The target was a protein from Bacteroidota that contains a pyruvate kinase C-terminal domain, and the sequence used may be just one domain of it.

Target sequence: MGKYPVRVIESMQKIIAEVEKQEVIYHREHPPVLKTQTFISDSICYNACIMAEQAGVSAIISMTNSGYTAFKLSSHRPKANIFIFTDNRSLLTSLNLLWGVRGFYYNKYESTDQTIADLSERLKNEGLVKEDDLVINIASMPMKERGRTNMLKLSQIS

The binder was a minibinder of 89 residues, starting from this sequence: HIDPYRFLIAFLMIVNTHVKNGNIDEVKDELNEMRKEFGFSEENFEELLKAIKLISKEEAKELVKYYKAKGYKPVEVLKKIIEILKKKQ

The site on the target included a helical stretch bearing Tyr68 and Phe71 and another running from Ser90 to Leu97. Loops around them supplied Ser66, Asn88, Leu98 and Arg148. The binder faced this surface with its first two helices. Every structure and outcome here was computed, so binding was only ever predicted, never measured. Replacements were always made in the binder, and each mutant was compared with the working design, the best one so far.

The first mutant combined A10H and M34V. Ala10 had rested against the target's Leu98, and Met34 against its Tyr68 and Phe71. Predicted affinity was far lower, and the model could not settle on a bound arrangement. Histidine may have been too bulky, or valine too short to reach the rings.

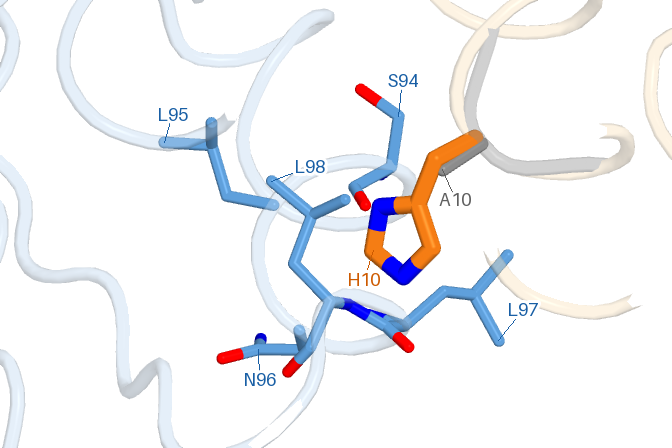
A10H overlaid on the earlier pose near target Leu97 and Leu98, with the old side chain gray, the new one orange and target residues blue. Throughout, dashed lines are the polar contacts of just the one model drawn; the description keeps to bonds found in a majority of the models.

Next came I2F with T17K. Ile2 had touched the target's Arg77, while Thr17 had hydrogen-bonded to the backbone of its Ser90 and leaned on Leu91. Computed binding went down. The binder shifted, and although Phe2 still met Arg77, Lys17 kept neither the hydrogen bond nor the Leu91 contact. A long, flexible lysine probably substituted poorly for a short hydroxyl-bearing side chain.

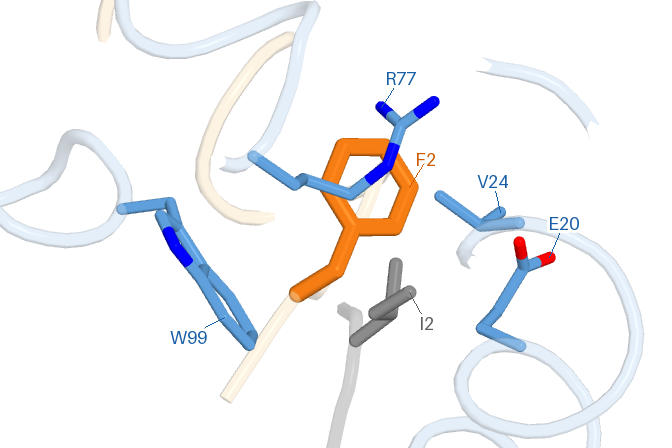
I2F with target Glu20, Val24, Arg77 and Trp99.

T17K was then paired with A10T, changing the binder's contacts with target Ser90, Leu91 and Leu98. This mutant scored far below the working design, and no reliable complex emerged. Since the earlier Lys17 mutant had still docked, suspicion fell on threonine crowding the space that alanine had filled.

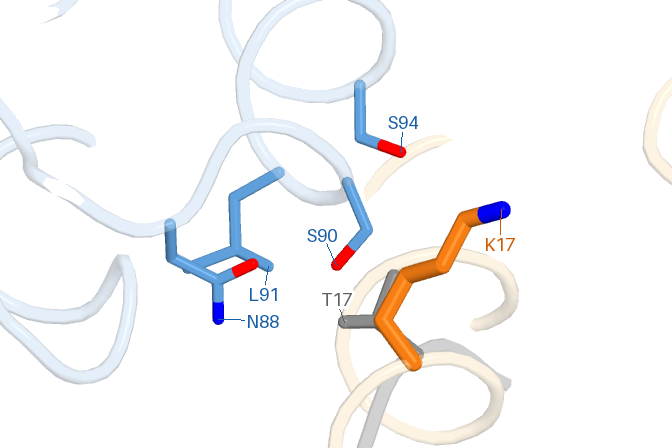
T17K with target Asn88, Ser90, Leu91 and Ser94.

T17H and F38V replaced the threonine beside the target's Ser90 and a ring lying against its Phe71. The pair was computed to be strongly unfavorable. His17 hydrogen-bonded to target Asn88 and Ser90, but Val38 only grazed Phe71, and the binder slid into new contacts with the target's Lys14, Ile15 and Val19. These apparently did not make up for the thinner aromatic packing.

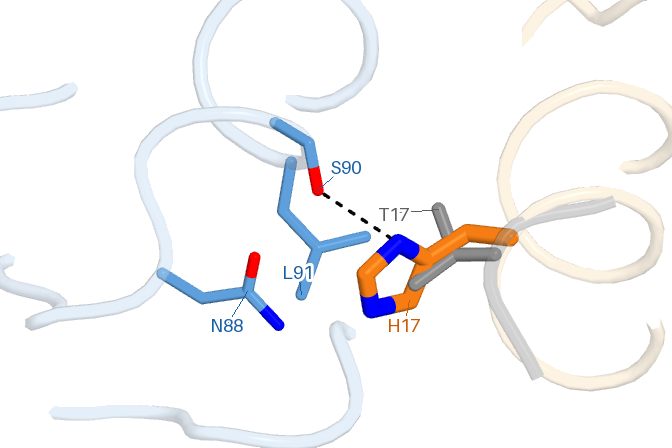
T17H with target Asn88, Ser90 and Leu91.

In the mutant carrying R6S and M34F, the old arginine had hydrogen-bonded to the backbone of target Leu97, and the methionine had lain across Tyr68 and Phe71. It came out far behind in the prediction, without a trustworthy pose. Serine was probably too short for that bond, and a rigid ring may have fitted less easily than methionine.

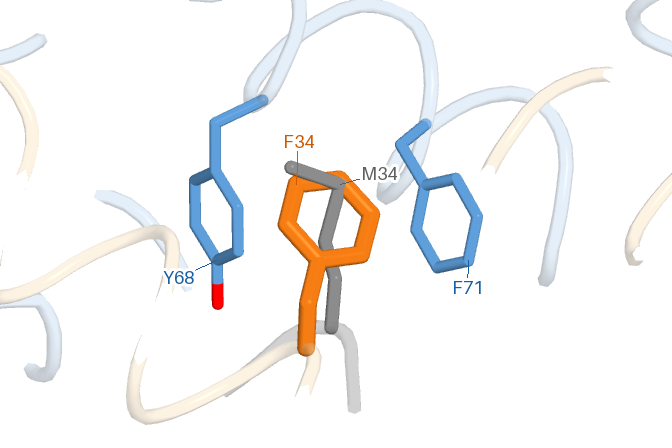
M34F overlaid on the earlier pose, with target Tyr68 and Phe71.

F7M and F11I changed two rings on the first helix. Phe7 had nestled among the target's Phe71, Ser74, Ser75 and Leu98, whereas Phe11 had only brushed Phe71. Computed binding went down sharply. Ile11 now met Phe71, and Met7 reached target Tyr26 but lost both serines, suggesting that a broad ring filled this hollow better.

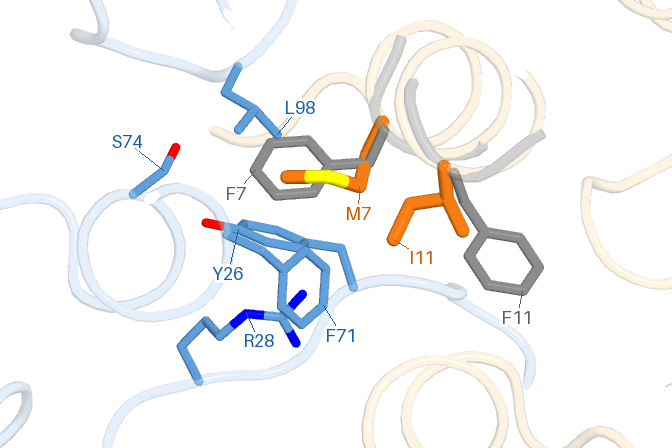
F7M and F11I with target Tyr26, Phe71, Ser74 and Leu98.

Another mutant joined H18T to E30W. His18 had hydrogen-bonded to the backbone of target Ser66, and Glu30 had formed a salt bridge with Arg148 while touching Thr38 and Tyr68. Predicted affinity was much lower, and the binder's placement became uncertain. Tryptophan could not supply the charge, and threonine may not have reached Ser66.

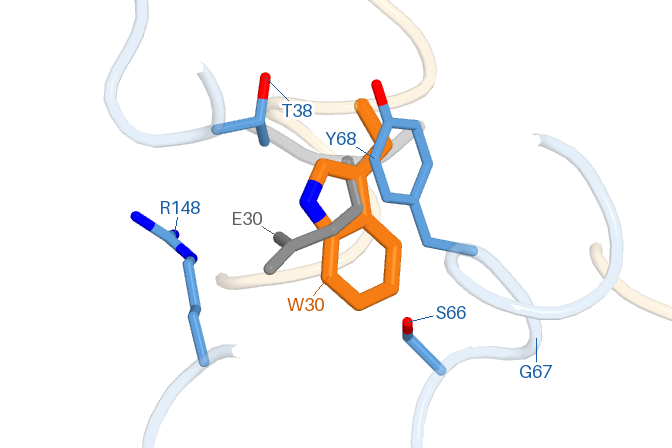
E30W overlaid on the earlier pose, with target Thr38, Tyr68 and Arg148.

F7K and I14V altered the ring in the target's Phe71 hollow and an isoleucine that touched its Leu91. The result scored well below the working design. Val14 still met Leu91, but Lys7 retained only Phe71. Putting a charge into a largely nonpolar hollow was a likely cost.

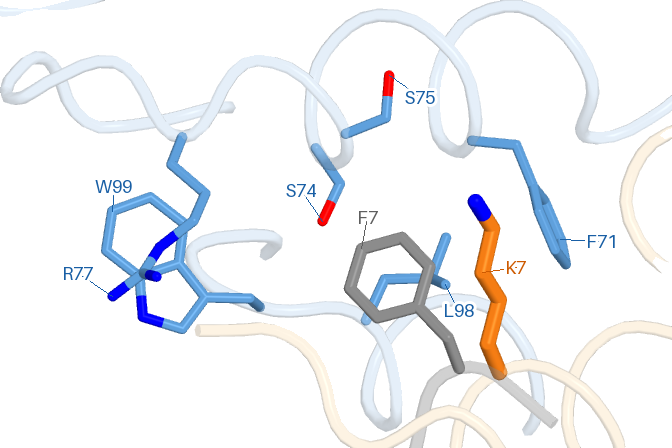
F7K with target Phe71, Ser74, Ser75 and Leu98.

N21T and K36E lay at the margins, where Asn21 had skimmed the target's Asn88 and Ser90 and Lys36 had no lasting partner. Together they were computed to be highly unfavorable. The binder adopted a different pose, with Thr21 out of contact and the backbone of Glu36 hydrogen-bonded to target Arg148. The original contacts did not explain so large an effect.

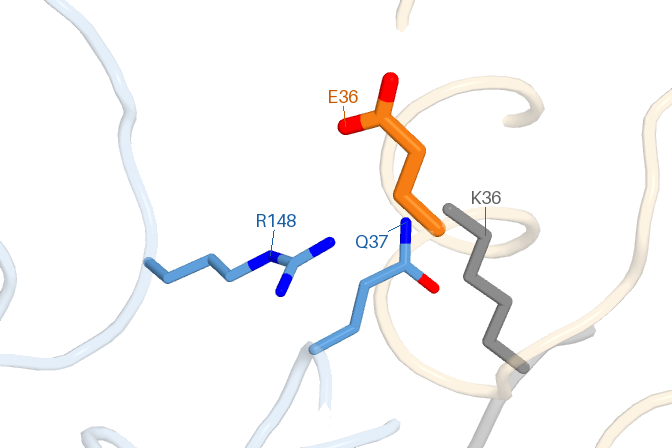
K36E with target Gln37 and Arg148.

Then came M34Q with E37D. Both old residues had touched the target's Phe71, with Met34 also meeting Tyr68 and Glu37 forming a salt bridge to Lys72. The prediction put this mutant far behind and offered no dependable complex. A polar amide and a shorter acid presumably covered the aromatic surface poorly.

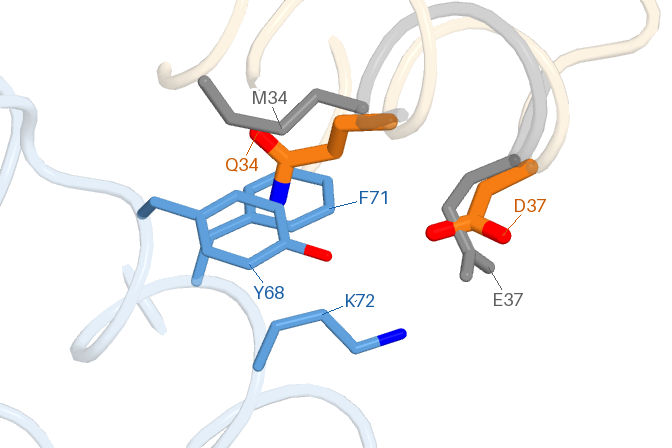
E37D and M34Q overlaid on the earlier pose, with target Tyr68, Phe71 and Lys72.

R6K was tried with I14V, at the binder's contacts with target Leu97 and Leu91. Computed binding went a long way down. Val14 touched Leu91 and Phe71, but Lys6 lost the backbone hydrogen bond and hardly reached Leu97. Positive charge alone may not have replaced arginine's reach, though the smaller valine could also have contributed.

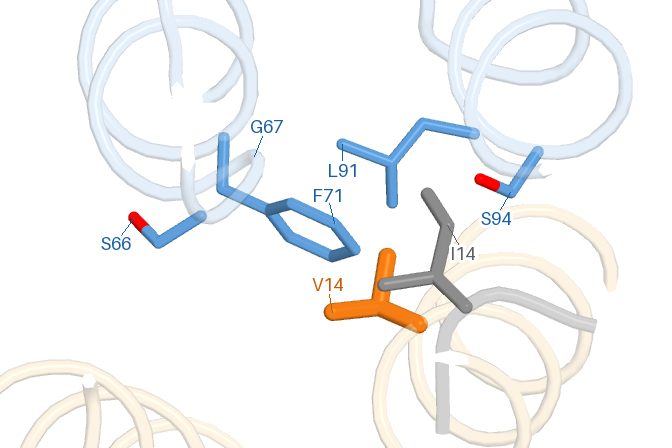
I14V with target Ser66, Phe71, Leu91 and Ser94.

F11W and E33I followed. Phe11 had lightly touched target Phe71, and Glu33 had lain against Thr36, Thr38 and Tyr68, near the like charge of Asp42. Predicted affinity was far lower, with no convincing docked structure. Any relief of repulsion was perhaps outweighed by tryptophan's bulk or by isoleucine's poor match to a polar edge.

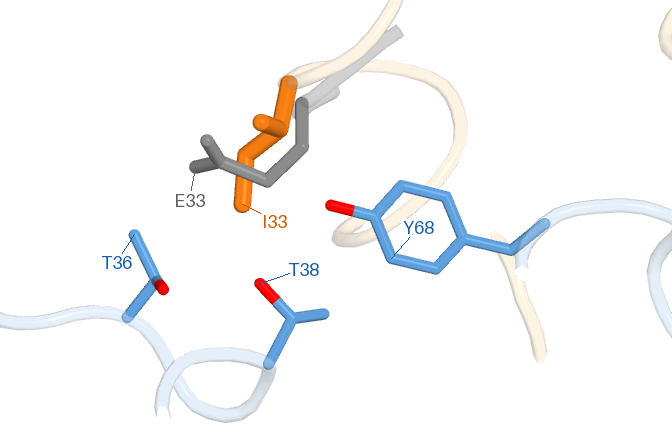
E33I overlaid on the earlier pose, with target Thr36, Thr38 and Tyr68.

E30L and K36Y replaced a glutamate paired with the target's Arg148 and a lysine with no steady contact. This mutant scored far below the working design and could not be placed with confidence. As with tryptophan at position 30, losing the salt bridge was a plausible cause, though neither replacement was tested alone.

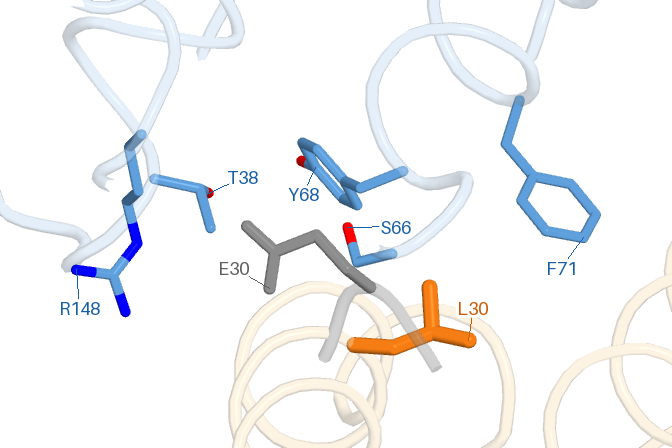
E30L with target Thr38, Tyr68 and Arg148.

I9F and V27A enlarged a residue touching target Leu97 and trimmed one touching Ser66. Predicted affinity was essentially unchanged, and the working design was kept. Both contacts survived. New hydrogen bonds formed to target Ser94 and Asn88, while the binder's Asp29 lost its salt bridge to Arg148, so gains and losses may have cancelled.

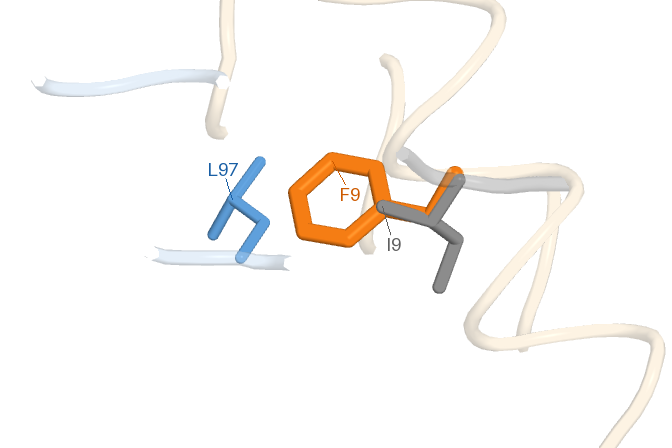
I9F with target Leu97.

H18F and N21E changed the histidine bonded to target Ser66 and the asparagine near Asn88. The mutant came out behind in the prediction. Glu21 hydrogen-bonded to Asn88, and Phe18 touched Ser66 and Leu91, but its ring could not make histidine's hydrogen bond. That loss may have mattered, as the pose shifted and the binder's Met13 left target Ser94 and Leu97.

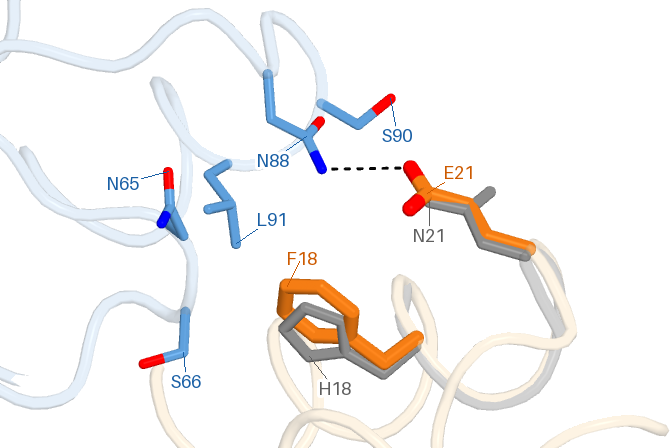
H18F and N21E with target Ser66, Asn88, Ser90 and Leu91.

N16H and N21Q replaced two asparagines, the first with no steady partner and the second just within reach of target Asn88 and Ser90. Computed binding went up, and this mutant became the working design. His16 still made no lasting contact, but Gln21 hydrogen-bonded to Asn88, and the binder's Lys57 gained a bond to the Ser90 backbone. The longer amide probably helped, although glutamate had also reached Asn88, so that bond alone did not guarantee a gain.

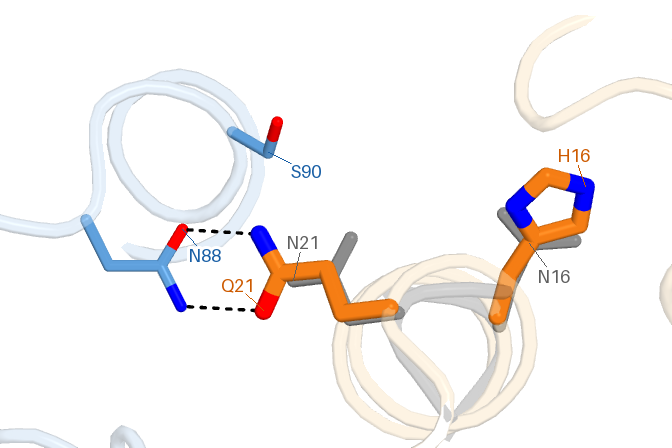
N21Q and N16H with target Asn88 and Ser90.

On that background came I14M and E37F. Ile14 had touched the target's Leu91, and Glu37 had met its Phe71 and paired with Lys72. Predicted affinity was higher, and both replacements were kept. Met14 spread across target Gly67, Leu91 and Ser94, while Phe37 lay against Phe71 and gave up the salt bridge. Fuller nonpolar packing likely outweighed that loss, but the credit could not be divided between the two.

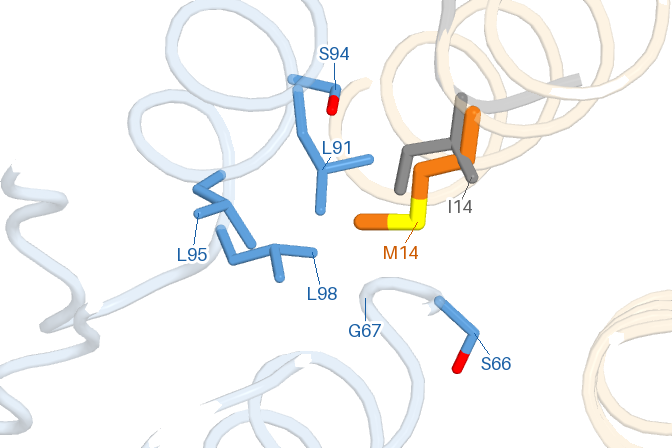
I14M with target Gly67, Leu91 and Ser94.

That mutant was the best overall. Carrying I14M, N16H, N21Q and E37F, it came out far ahead of the starting design in the prediction, with a confidently modelled interface.

Final sequence: HIDPYRFLIAFLMMVHTHVKQGNIDEVKDELNEMRKFFGFSEENFEELLKAIKLISKEEAKELVKYYKAKGYKPVEVLKKIIEILKKKQ

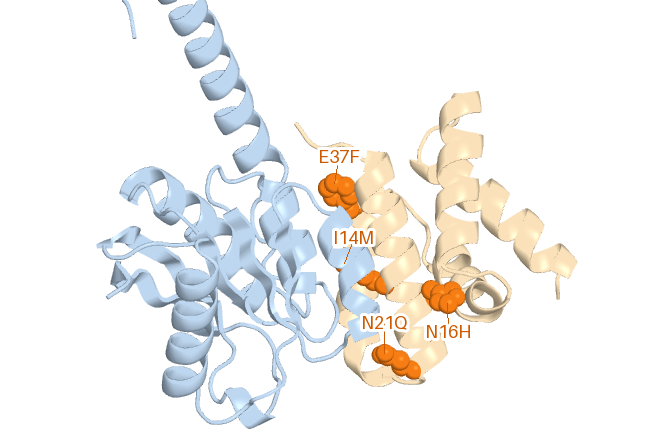
The final complex, with the target pale blue, the binder pale orange and the changed side chains as orange spheres.

So what did this target want? Because replacements came in pairs, the lessons for single positions remained inferences. The predictions favored a nonpolar center, with the binder's Phe7, Phe37, Phe38 and flexible Met34 gathered around the target's Phe71. Beside them, a small Ala10 fitted against target Leu98, and Met13 and Met14 covered the helix from Leu91 to Leu97.

Around that center, the predictions favored polar side chains of the right reach. The binder's Arg6, Thr17 and His18 bonded to the target's backbone at Leu97, Ser90 and Ser66, its Gln21 met Asn88, and its Asp29 and Glu30 paired with Arg148. Binder positions 9 and 27 appeared more forgiving. The changes to avoid, on this computed evidence, were enlarging position 10, removing the ring at 7 or 38, shortening Arg6, replacing Met34, putting lysine at 17, and trading His18 or Glu30 for side chains unable to keep their polar contacts.